# Mutating an antibody Fv against a Lysobacter protein

The target is an ATP-binding sugar transporter from pro-phage family protein, from Lysobacter.

Target sequence (residues unprefixed): MTSPFENMDDVLFETLGVVARIERDGGHTVRSLIMVRDGVERLGEFQQVIGRARHVVARNSEWVFRRGDEVTLDGRTQSVETLVRDDGLINEAILHG

Starting Fv (heavy chain H:, light chain L:, each numbered sequentially): VH: QVQLLESGAVLARPGTSVKISCKASGFNIARYAIHWVKQRPGQGLEWIGGNLPLLGITMYDPKFQGRVTITADTSTSTVFMELSSLRSEDTAVYYCARFGPVDPNYWGQGTLVTVSS VL: DIQMTQSPSSLSASVGDRVTITCKASQDTLTVYSWYQQKPEKAPKSLIYYFEKLDDGVPSRFSGSGSGTDYTLTISSLQPEDFATYYCLQQSGLLGTFGGGTKVEIK

Backbone model:
């Protein structure tokens, strides 16, 4: 049960999100409305940019990313490298491939 | 029960403006995008634009950019569309609609705007 | 720029026929599709939202399917009340694009 004020994330994802197809361990492909952040800087120990990656963000109620998940966006499939944030409501992962 | 009720038909002269209202009941308009759709006589549906008050976002089809303004008054649960510099090709029925990507969709009854040449 | 092609633009069919209407996008934008029915001088009526989910009160003879750039609306056994024009809608965020429509006429 959510109040109108507690569902801010639902409004964000359902309005600004994109549909991704996600597959785990060769299982069934599911659709989820996710956020995509391209060109996210990766910082080294001295705060220098060491690379750029695509991040994907999902609501925990829809999908919690795990290393090896295959995420298809715009006809391109990439794998989850690692989970970088999970606050219990949303989670964010780095894609590679 | 979700309901969208539009203002009455309008007869306007070329070069003037029209402002149509869409009063919502049964849901919080701040949390849902309300869209406007044009349909000329005998023609198909044409998306004009949409507004989501909670996020402060409004988007327009490029064909209407600069002539259309969509606004919302959440205190009265009403969305407005204003179309300026009216032309004869603006004669059409204008619908407001709630299009949710994951929710059922609802339509207003339509507002006929007639632009006399 | 996303182009939408809805086909056919019109068709004639008999009661009981299986009718298929296709909506094709010029590229896969990973967007949401919905379908609407409109009868003359009436507001559109929602049929299908979120790719394949039936709206309230819509008969089960209607179904939506598809993936990538190709999405279809199917009427498994056409009924006399299904004489109407049908539209698909593609949504990406707040942006929307309607297909050109398909007029279904009964022979």
């Amino acid at each position: 049960m959510t109040s109108p004020f507690e569902n801010m994330d639902d409004v964000l994802f359902e309005t600004l999100g994109v549909v991704a197809r996600i597959e785990r361990d060769g299982g069934h492909t599911v659709r989820s409305l996710i956020m995509v952040r391209d060109g996210v800087e990766r910082l080294g120990e001295f705060q220098q940019v060491i690379g750029r990656a695509r991040h994907v963000v999902a609501r925990n109620s829809e999908w919690v990313f795990r290393r090896g998940d295959e995420v298809t966006l715009d006809g391109r499939t990439q794998s989850v490298e690692t989970l970088v944030r999970d606050d219990g409501l949303i989670n964010e992962a780095i894609l590679h491939g | 029960q979700v309901q969208l009720l539009e203002s009455g038909a309008v007869l306007a002269r070329p070069g003037t403006s029209v402002k149509i209202s869409c009063k919502a009941s049964g849901f919080n308009i701040a949390r849902y995008a309300i869209h406007w759709v044009k349909q000329r006589p005998g023609q198909g549906l044409e998306w004009i634009g949409g507004n989501l008050p909670l996020l402060g976002i409004t988007m327009y089809d490029p064909k209407f950019q600069g002539r259309v303004t969509i606004t919302a008054d959440t205190s009265t649960s009403t969305v407005f569309m204003e179309l300026s510099s009216l032309r004869s090709e603006d004669t059409a029925v204008y619908y407001c609609a709630r299009f949710g990507p994951v929710d059922p969709n609802y339509w207003g009854q339509g507002t006929l705007v007639t632009v006399s040449s | 720029d996303i182009q939408m092609t809805q086909s056919p633009s019109s068709l004639s069919a008999s009661v009981g026929d299986r009718v298929t209407i296709t909506c094709k996008a010029s590229q896969d934008t990973l967007t949401v599709y919905s379908w609407y029915q409109q009868k003359p001088e009436k507001a559109p009526k929602s049929l299908i939202y979120y790719f394949e989910k039936l709206d309230d009160g819509v008969p089960s003879r209607f179904s939506g399917s598809g993936s990538g750039t190709d999405y279809t609306l199917t009427i498994s056994s056409l009924q006399p009340e299904d004489f109407a024009t049908y539209y698909c809608l593609q949504q990406s965020g707040l942006l929307g694009t309607f297909g050109g429509g398909t007029k279904v006429e009964i022979k």

Every structure and binding outcome here comes from computational prediction rather than measurement.

## Trial 1: H:L55M and L:D28T

Problem: H:L55M with L:D28T: keep or toss, binding-wise?

Solution: Toss; predicted binding worsens. In CDR-H2, H:L55 rests against the target's helical V11, L12 and L16, while L:D28 in CDR-L1 only grazes D74 and G75. Methionine is more flexible than leucine, and threonine removes a charge. The variant cannot be placed reliably on the target, so contacts cannot say which change hurts.

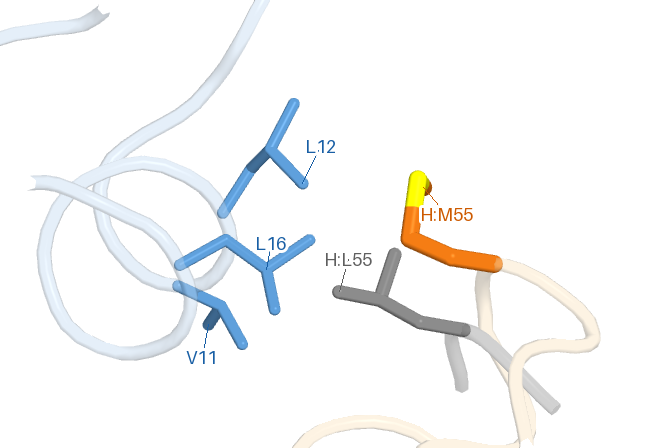
H:L55M beside target V11, L12 and L16, with the old side chain gray, the new one orange and target residues blue. The close-ups each come from a single predicted structure, whose polar contacts are dashed; the text follows the consensus of the predictions, so the two can differ.

## Trial 2: H:L55W and L:L94R

Problem: Evaluate H:L55W with L:L94R: better binder, worse binder, or equivalent?

Solution: A much worse binder, by prediction. Tryptophan adds bulk where H:L55 meets V11, L12 and L16, and arginine adds charge where L:L94 in CDR-L3 lies against T15. Either might disturb this largely nonpolar surface, but no dependable pose emerges to show it. The starting Fv remains the working design.

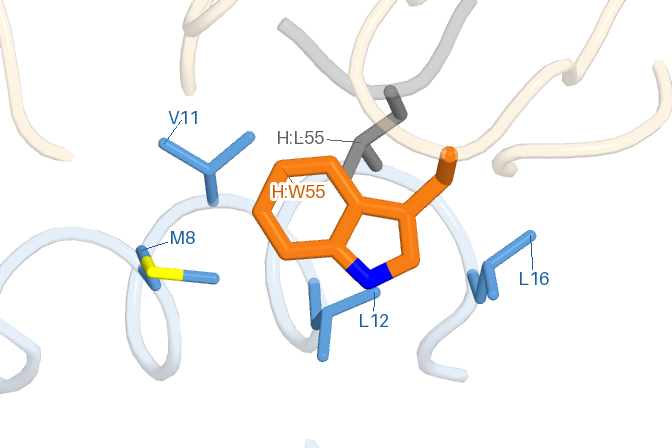
H:L55W with target M8, V11, L12 and L16.

## Trial 3: L:G93K

Problem: Can I order L:G93K without worrying about losing binding?

Solution: Yes, predicted binding improves. This CDR-L3 glycine hardly reaches T15, whereas lysine lies against L16, plausibly using its hydrocarbon stem to cover the leucine. Nearby, H:L55 trades L16 for T15, and L:L94 lets go of T15. The mutation joins the working design.

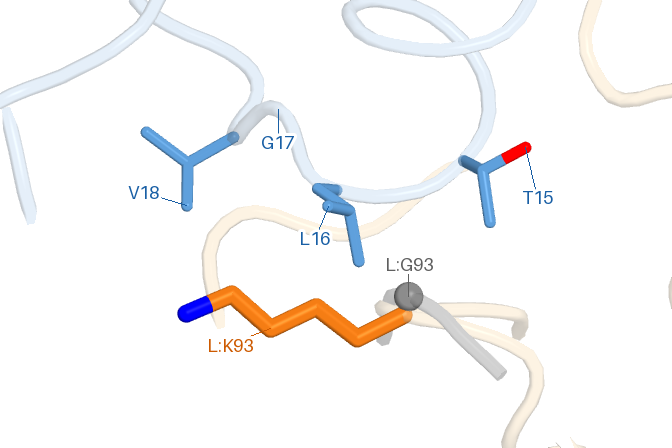
L:G93K with target T15, L16, G17 and V18.

## Trial 4: H:L54F and L:D28Y

Problem: Characterise the binding outcome of H:L54F with L:D28Y.

Solution: Predicted binding is severely impaired, and both are dropped. H:L54 in CDR-H2 nestles against helical M8 and V11, and L:D28 skims R21, D74 and G75. Aromatic rings may be too large for one or both sites, though the variant's placement is too uncertain to tell.

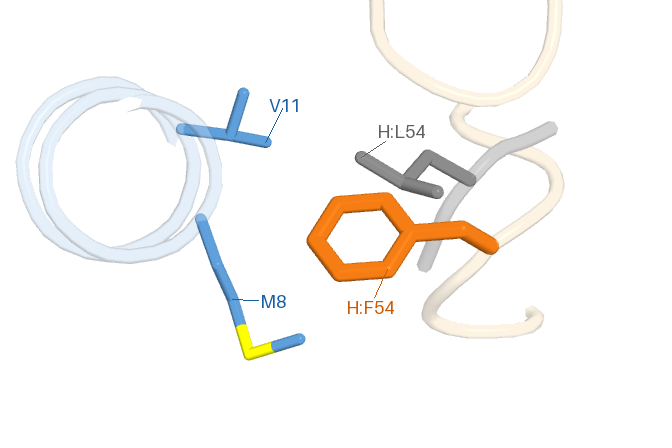
H:L54F with target M8 and V11.

## Trial 5: H:V102K and L:L30S

Problem: Is the Fv a worse binder after H:V102K and L:L30S than the working design is?

Solution: No, it is predicted to bind far better, and both mutations carry forward. In CDR-H3, H:V102 touches only E14. Lysine keeps that contact, reaches L33 and forms a salt bridge with E62, despite the positive R59 nearby.

In CDR-L1, L:L30 leans on V18, L73 and D74 and shares a backbone hydrogen bond with strand residue V19. Serine keeps that bond and adds others to the V19 backbone and to D74, suggesting that a small hydroxyl suits this polar edge. H:I57 also picks up L16, and L:D28 picks up G75. The trial cannot divide the credit between the mutations.

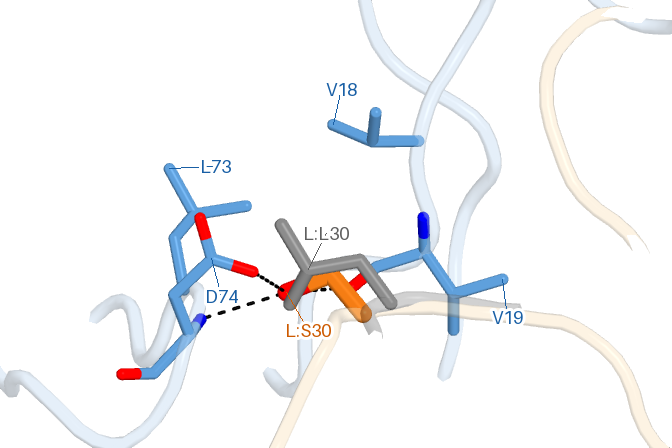
L:L30S with target V18, V19, L73 and D74.

## Trial 6: L:D28T and L:S30L

Problem: Assuming the L:D28T and L:S30L variant were built, would it beat the working design at binding the target?

Solution: Probably not; it is predicted to fall far short, so neither is kept. L:D28 now has a salt bridge with R21 and touches D74 and G75; neutral threonine retains only D74. Leucine at L:30 regains its nonpolar contacts but, of serine's hydrogen bonds, keeps only the backbone pairing with V19. Both polar losses may contribute.

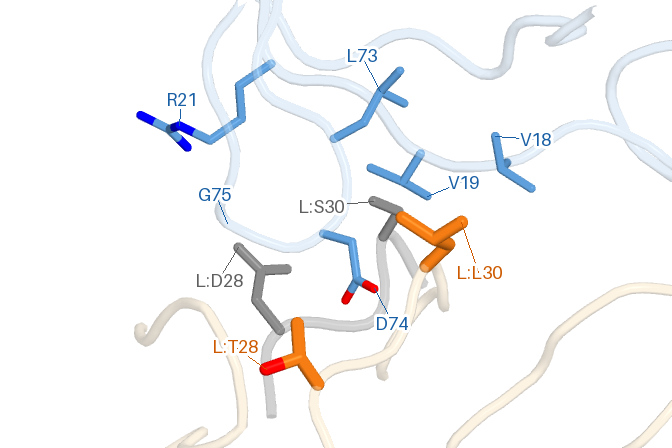
L:S30L and L:D28T with target V18, V19, R21, L73, D74 and G75.

## Trial 7: L:E52P

Problem: L:E52P: keep or toss, binding-wise?

Solution: Toss; modelled binding worsens sharply. L:E52 in CDR-L2 forms a salt bridge with the target's strand residue R31, whereas proline makes no lasting contact. The neighbouring L:F51 also loses V19 and R31. The cost probably reflects the missing charge pair, perhaps together with a loop reshaped by proline's rigid ring.

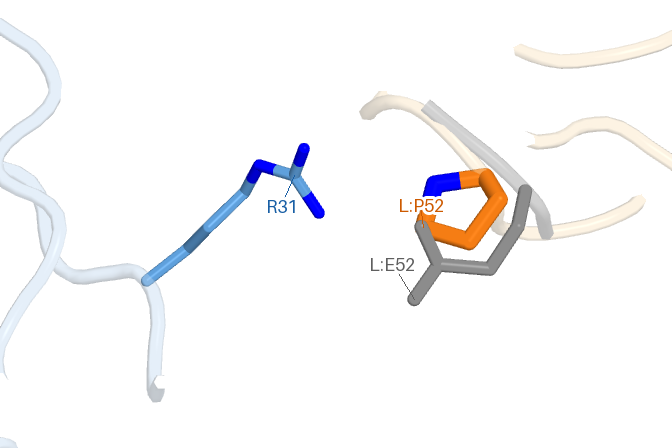
L:E52P with target R31.

## Trial 8: L:S30H and L:K93Q

Problem: Evaluate L:S30H with L:K93Q: better binder, worse binder, or equivalent?

Solution: A far worse binder in the model, so the working design stands. Histidine keeps the V19 backbone pairing and a hydrogen bond to D74, but lacks the rest of serine's network and presses on V18, L73 and D74. Glutamine touches T15 where lysine covered L16. The L:D28 salt bridge with R21 and the H:I57 contact with L16 also disappear. Polarity alone may be insufficient at L:30, although L:K93Q could share the blame.

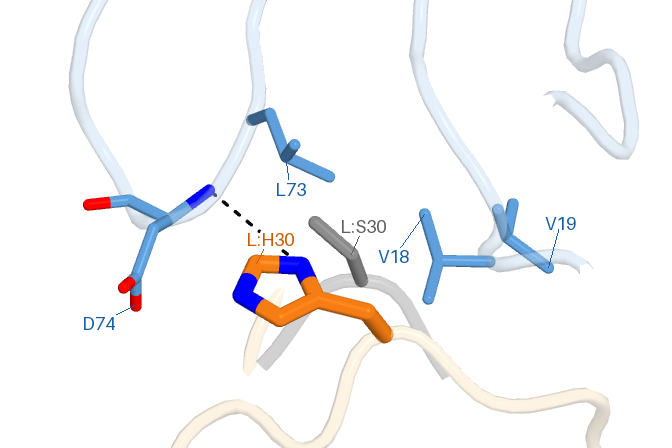
L:S30H with target V18, V19, L73 and D74.

## Trial 9: H:A33N and H:F99L

Problem: Can I order H:A33N with H:F99L without worrying about losing binding?

Solution: Yes, binding is expected to improve, and both enter the working design. H:A33 in CDR-H1 has no persistent contact, while asparagine's longer, polar side chain hydrogen-bonds to T15. In CDR-H3, neither phenylalanine nor leucine at H:99 steadily touches the target, so any effect there is presumably indirect. H:L52 gains V11, while H:L55 loses T15 and H:I57 loses L16. The new bond may help, but this pair does not isolate it.

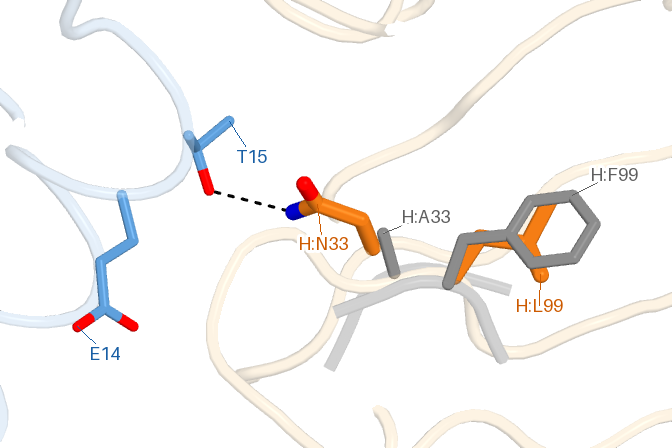
H:A33N and H:F99L with target E14 and T15.

## Trial 10: L:S30F

Problem: Characterise the binding outcome of L:S30F.

Solution: Impaired binding is predicted, and serine stays. Phenylalanine spreads across T72, L73, D74 and G75 and preserves the V19 backbone pairing, but gives up serine's other hydrogen bonds. L:V32 loses V19 and L:D28 loses G75, while L:Y50 and L:K93 gain bonds to the backbones of R31 and T15. As a lone mutation, this is the clearest sign that serine's bonds are worth more than broader packing.

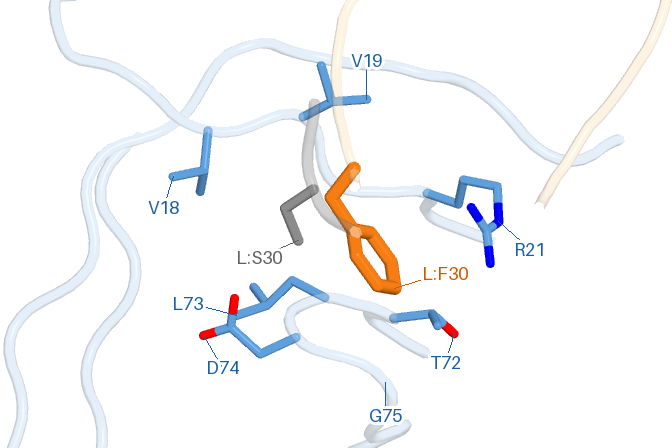
L:S30F with target V18, V19, R21, T72, L73, D74 and G75.

## Trial 11: L:K93R

Problem: Is the Fv a worse binder after L:K93R than the working design is?

Solution: No, it is predicted to bind about the same. Arginine covers L16 as lysine does and also reaches V18, without evident benefit. Both have a long stem and a positive tip, which may make them interchangeable here. The working design keeps lysine.

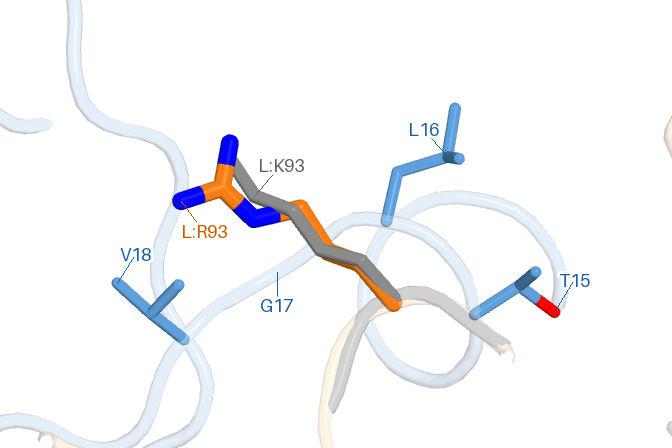
L:K93R with target T15, L16, G17 and V18.

## Trial 12: H:L55F and L:Y50H

Problem: Assuming the H:L55F and L:Y50H variant were built, would it beat the working design at binding the target?

Solution: Probably not; predictions put it far behind, and both are discarded. H:L55 by now only brushes L12, and phenylalanine makes firmer contact there. In CDR-L2, L:Y50 lies against L33, but the smaller, more polar histidine leaves it and scarcely reaches R31. Uncovering L33 may outweigh the gain, or the phenylalanine may itself fit poorly.

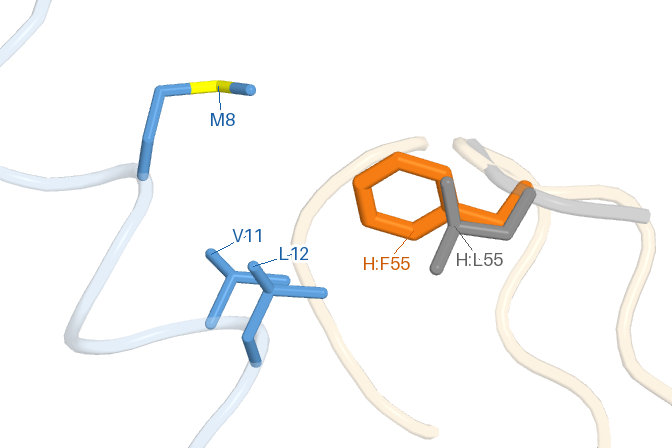
H:L55F with target M8, V11 and L12.

## Trial 13: L:S30M and L:K93Y

Problem: L:S30M with L:K93Y: keep or toss, binding-wise?

Solution: Toss; computed binding worsens greatly. Methionine meets V18, L73 and D74 much as leucine did, keeping only the backbone bond to V19, and L:V32 loses its V19 contact. Tyrosine at L:93 covers L16 and adds V18, but carries no charge. The missing serine bonds are a likely cause, though tyrosine's share is unknown.

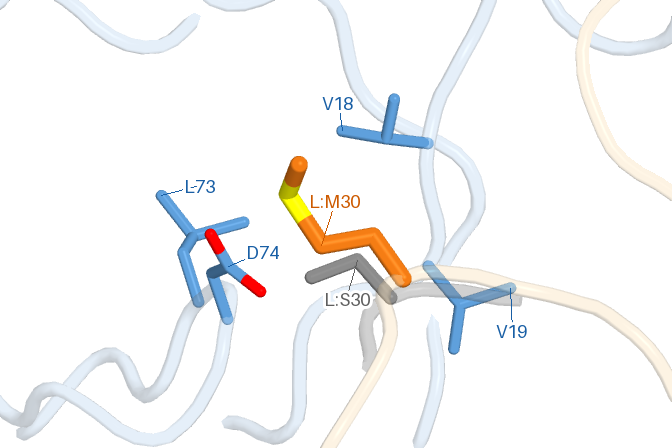
L:S30M with target V18, V19, L73 and D74.

## Trial 14: H:N33P

Problem: Evaluate H:N33P: better binder, worse binder, or equivalent?

Solution: Equivalent, as predicted, so asparagine stays. Proline gives up the hydrogen bond to T15 and only grazes that residue, while H:L54 gains V11 and H:I57 gains L16. Either this packing compensates, or the bond contributes little, which leaves the source of trial 9's gain open.

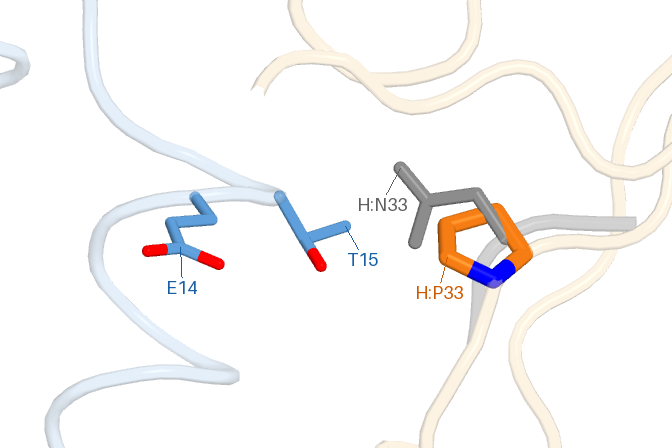
H:N33P with target E14 and T15.

## Trial 15: H:K102P and L:F51I

Problem: Can I order H:K102P with L:F51I without worrying about losing binding?

Solution: No, predicted binding drops steeply, and neither is adopted. H:K102 lies along E14 and L33 and pairs with E62, a salt bridge that proline cannot make. Isoleucine removes the ring that L:F51 in CDR-L2 sets against V19 and R31. Either loss could matter, but the variant has no trustworthy pose to confirm it.

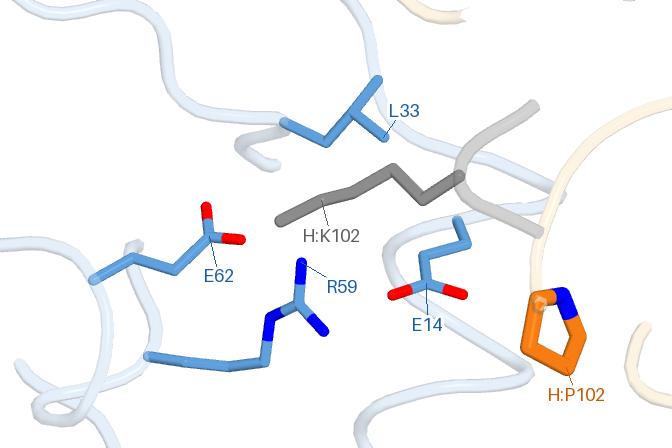
H:K102P, laid onto the working design's pose, with target E14, L33, R59 and E62.

## The resulting design

The best design is the one from trial 9, carrying H:A33N, H:F99L, H:V102K, L:L30S and L:G93K. It is predicted to bind far better than the starting Fv, with a confidently modelled interface.

Final sequence: VH: QVQLLESGAVLARPGTSVKISCKASGFNIARYNIHWVKQRPGQGLEWIGGNLPLLGITMYDPKFQGRVTITADTSTSTVFMELSSLRSEDTAVYYCARLGPKDPNYWGQGTLVTVSS VL: DIQMTQSPSSLSASVGDRVTITCKASQDTSTVYSWYQQKPEKAPKSLIYYFEKLDDGVPSRFSGSGSGTDYTLTISSLQPEDFATYYCLQQSKLLGTFGGGTKVEIK

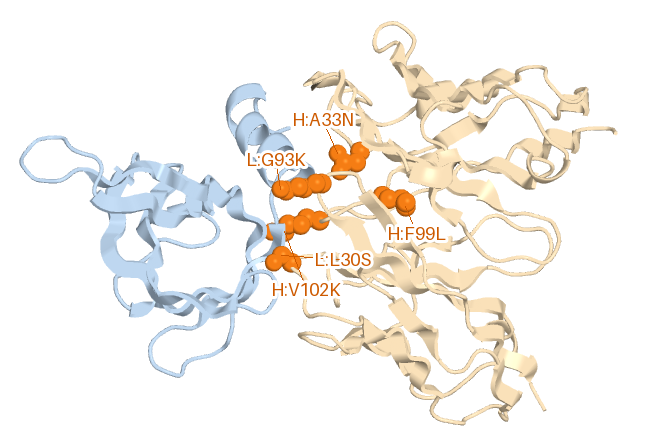
The whole final complex, with the target pale blue, the binder pale orange and side chains that differ from the start as orange spheres.

## What this target wants from a binder

Along the target's strands and loops, the predictions favor well-placed polar groups: a small serine at L:30 for V19 and D74, and a glutamate at L:52 for R31. The best design also pairs H:K102 with E62 and L:D28 with R21, and sets aromatic L:Y50 against L33 and L:F51 against V19 and R31, though these positions were only changed alongside others.

On the helical surface, the predictions favor a long side chain, lysine or arginine, at L:93 over L16. The leucines H:L52, H:L54 and L:L94 cover M8, V11 and T15, while H:R31 hydrogen-bonds to the backbone of P4 and N7. H:33 accepts asparagine or proline.

The predictions argue against bulky residues at L:30 and proline at L:52. Less certainly, because the evidence comes from paired mutations, they discourage proline at H:102, removing the charge at L:28, and aromatic rings at H:54 or H:55.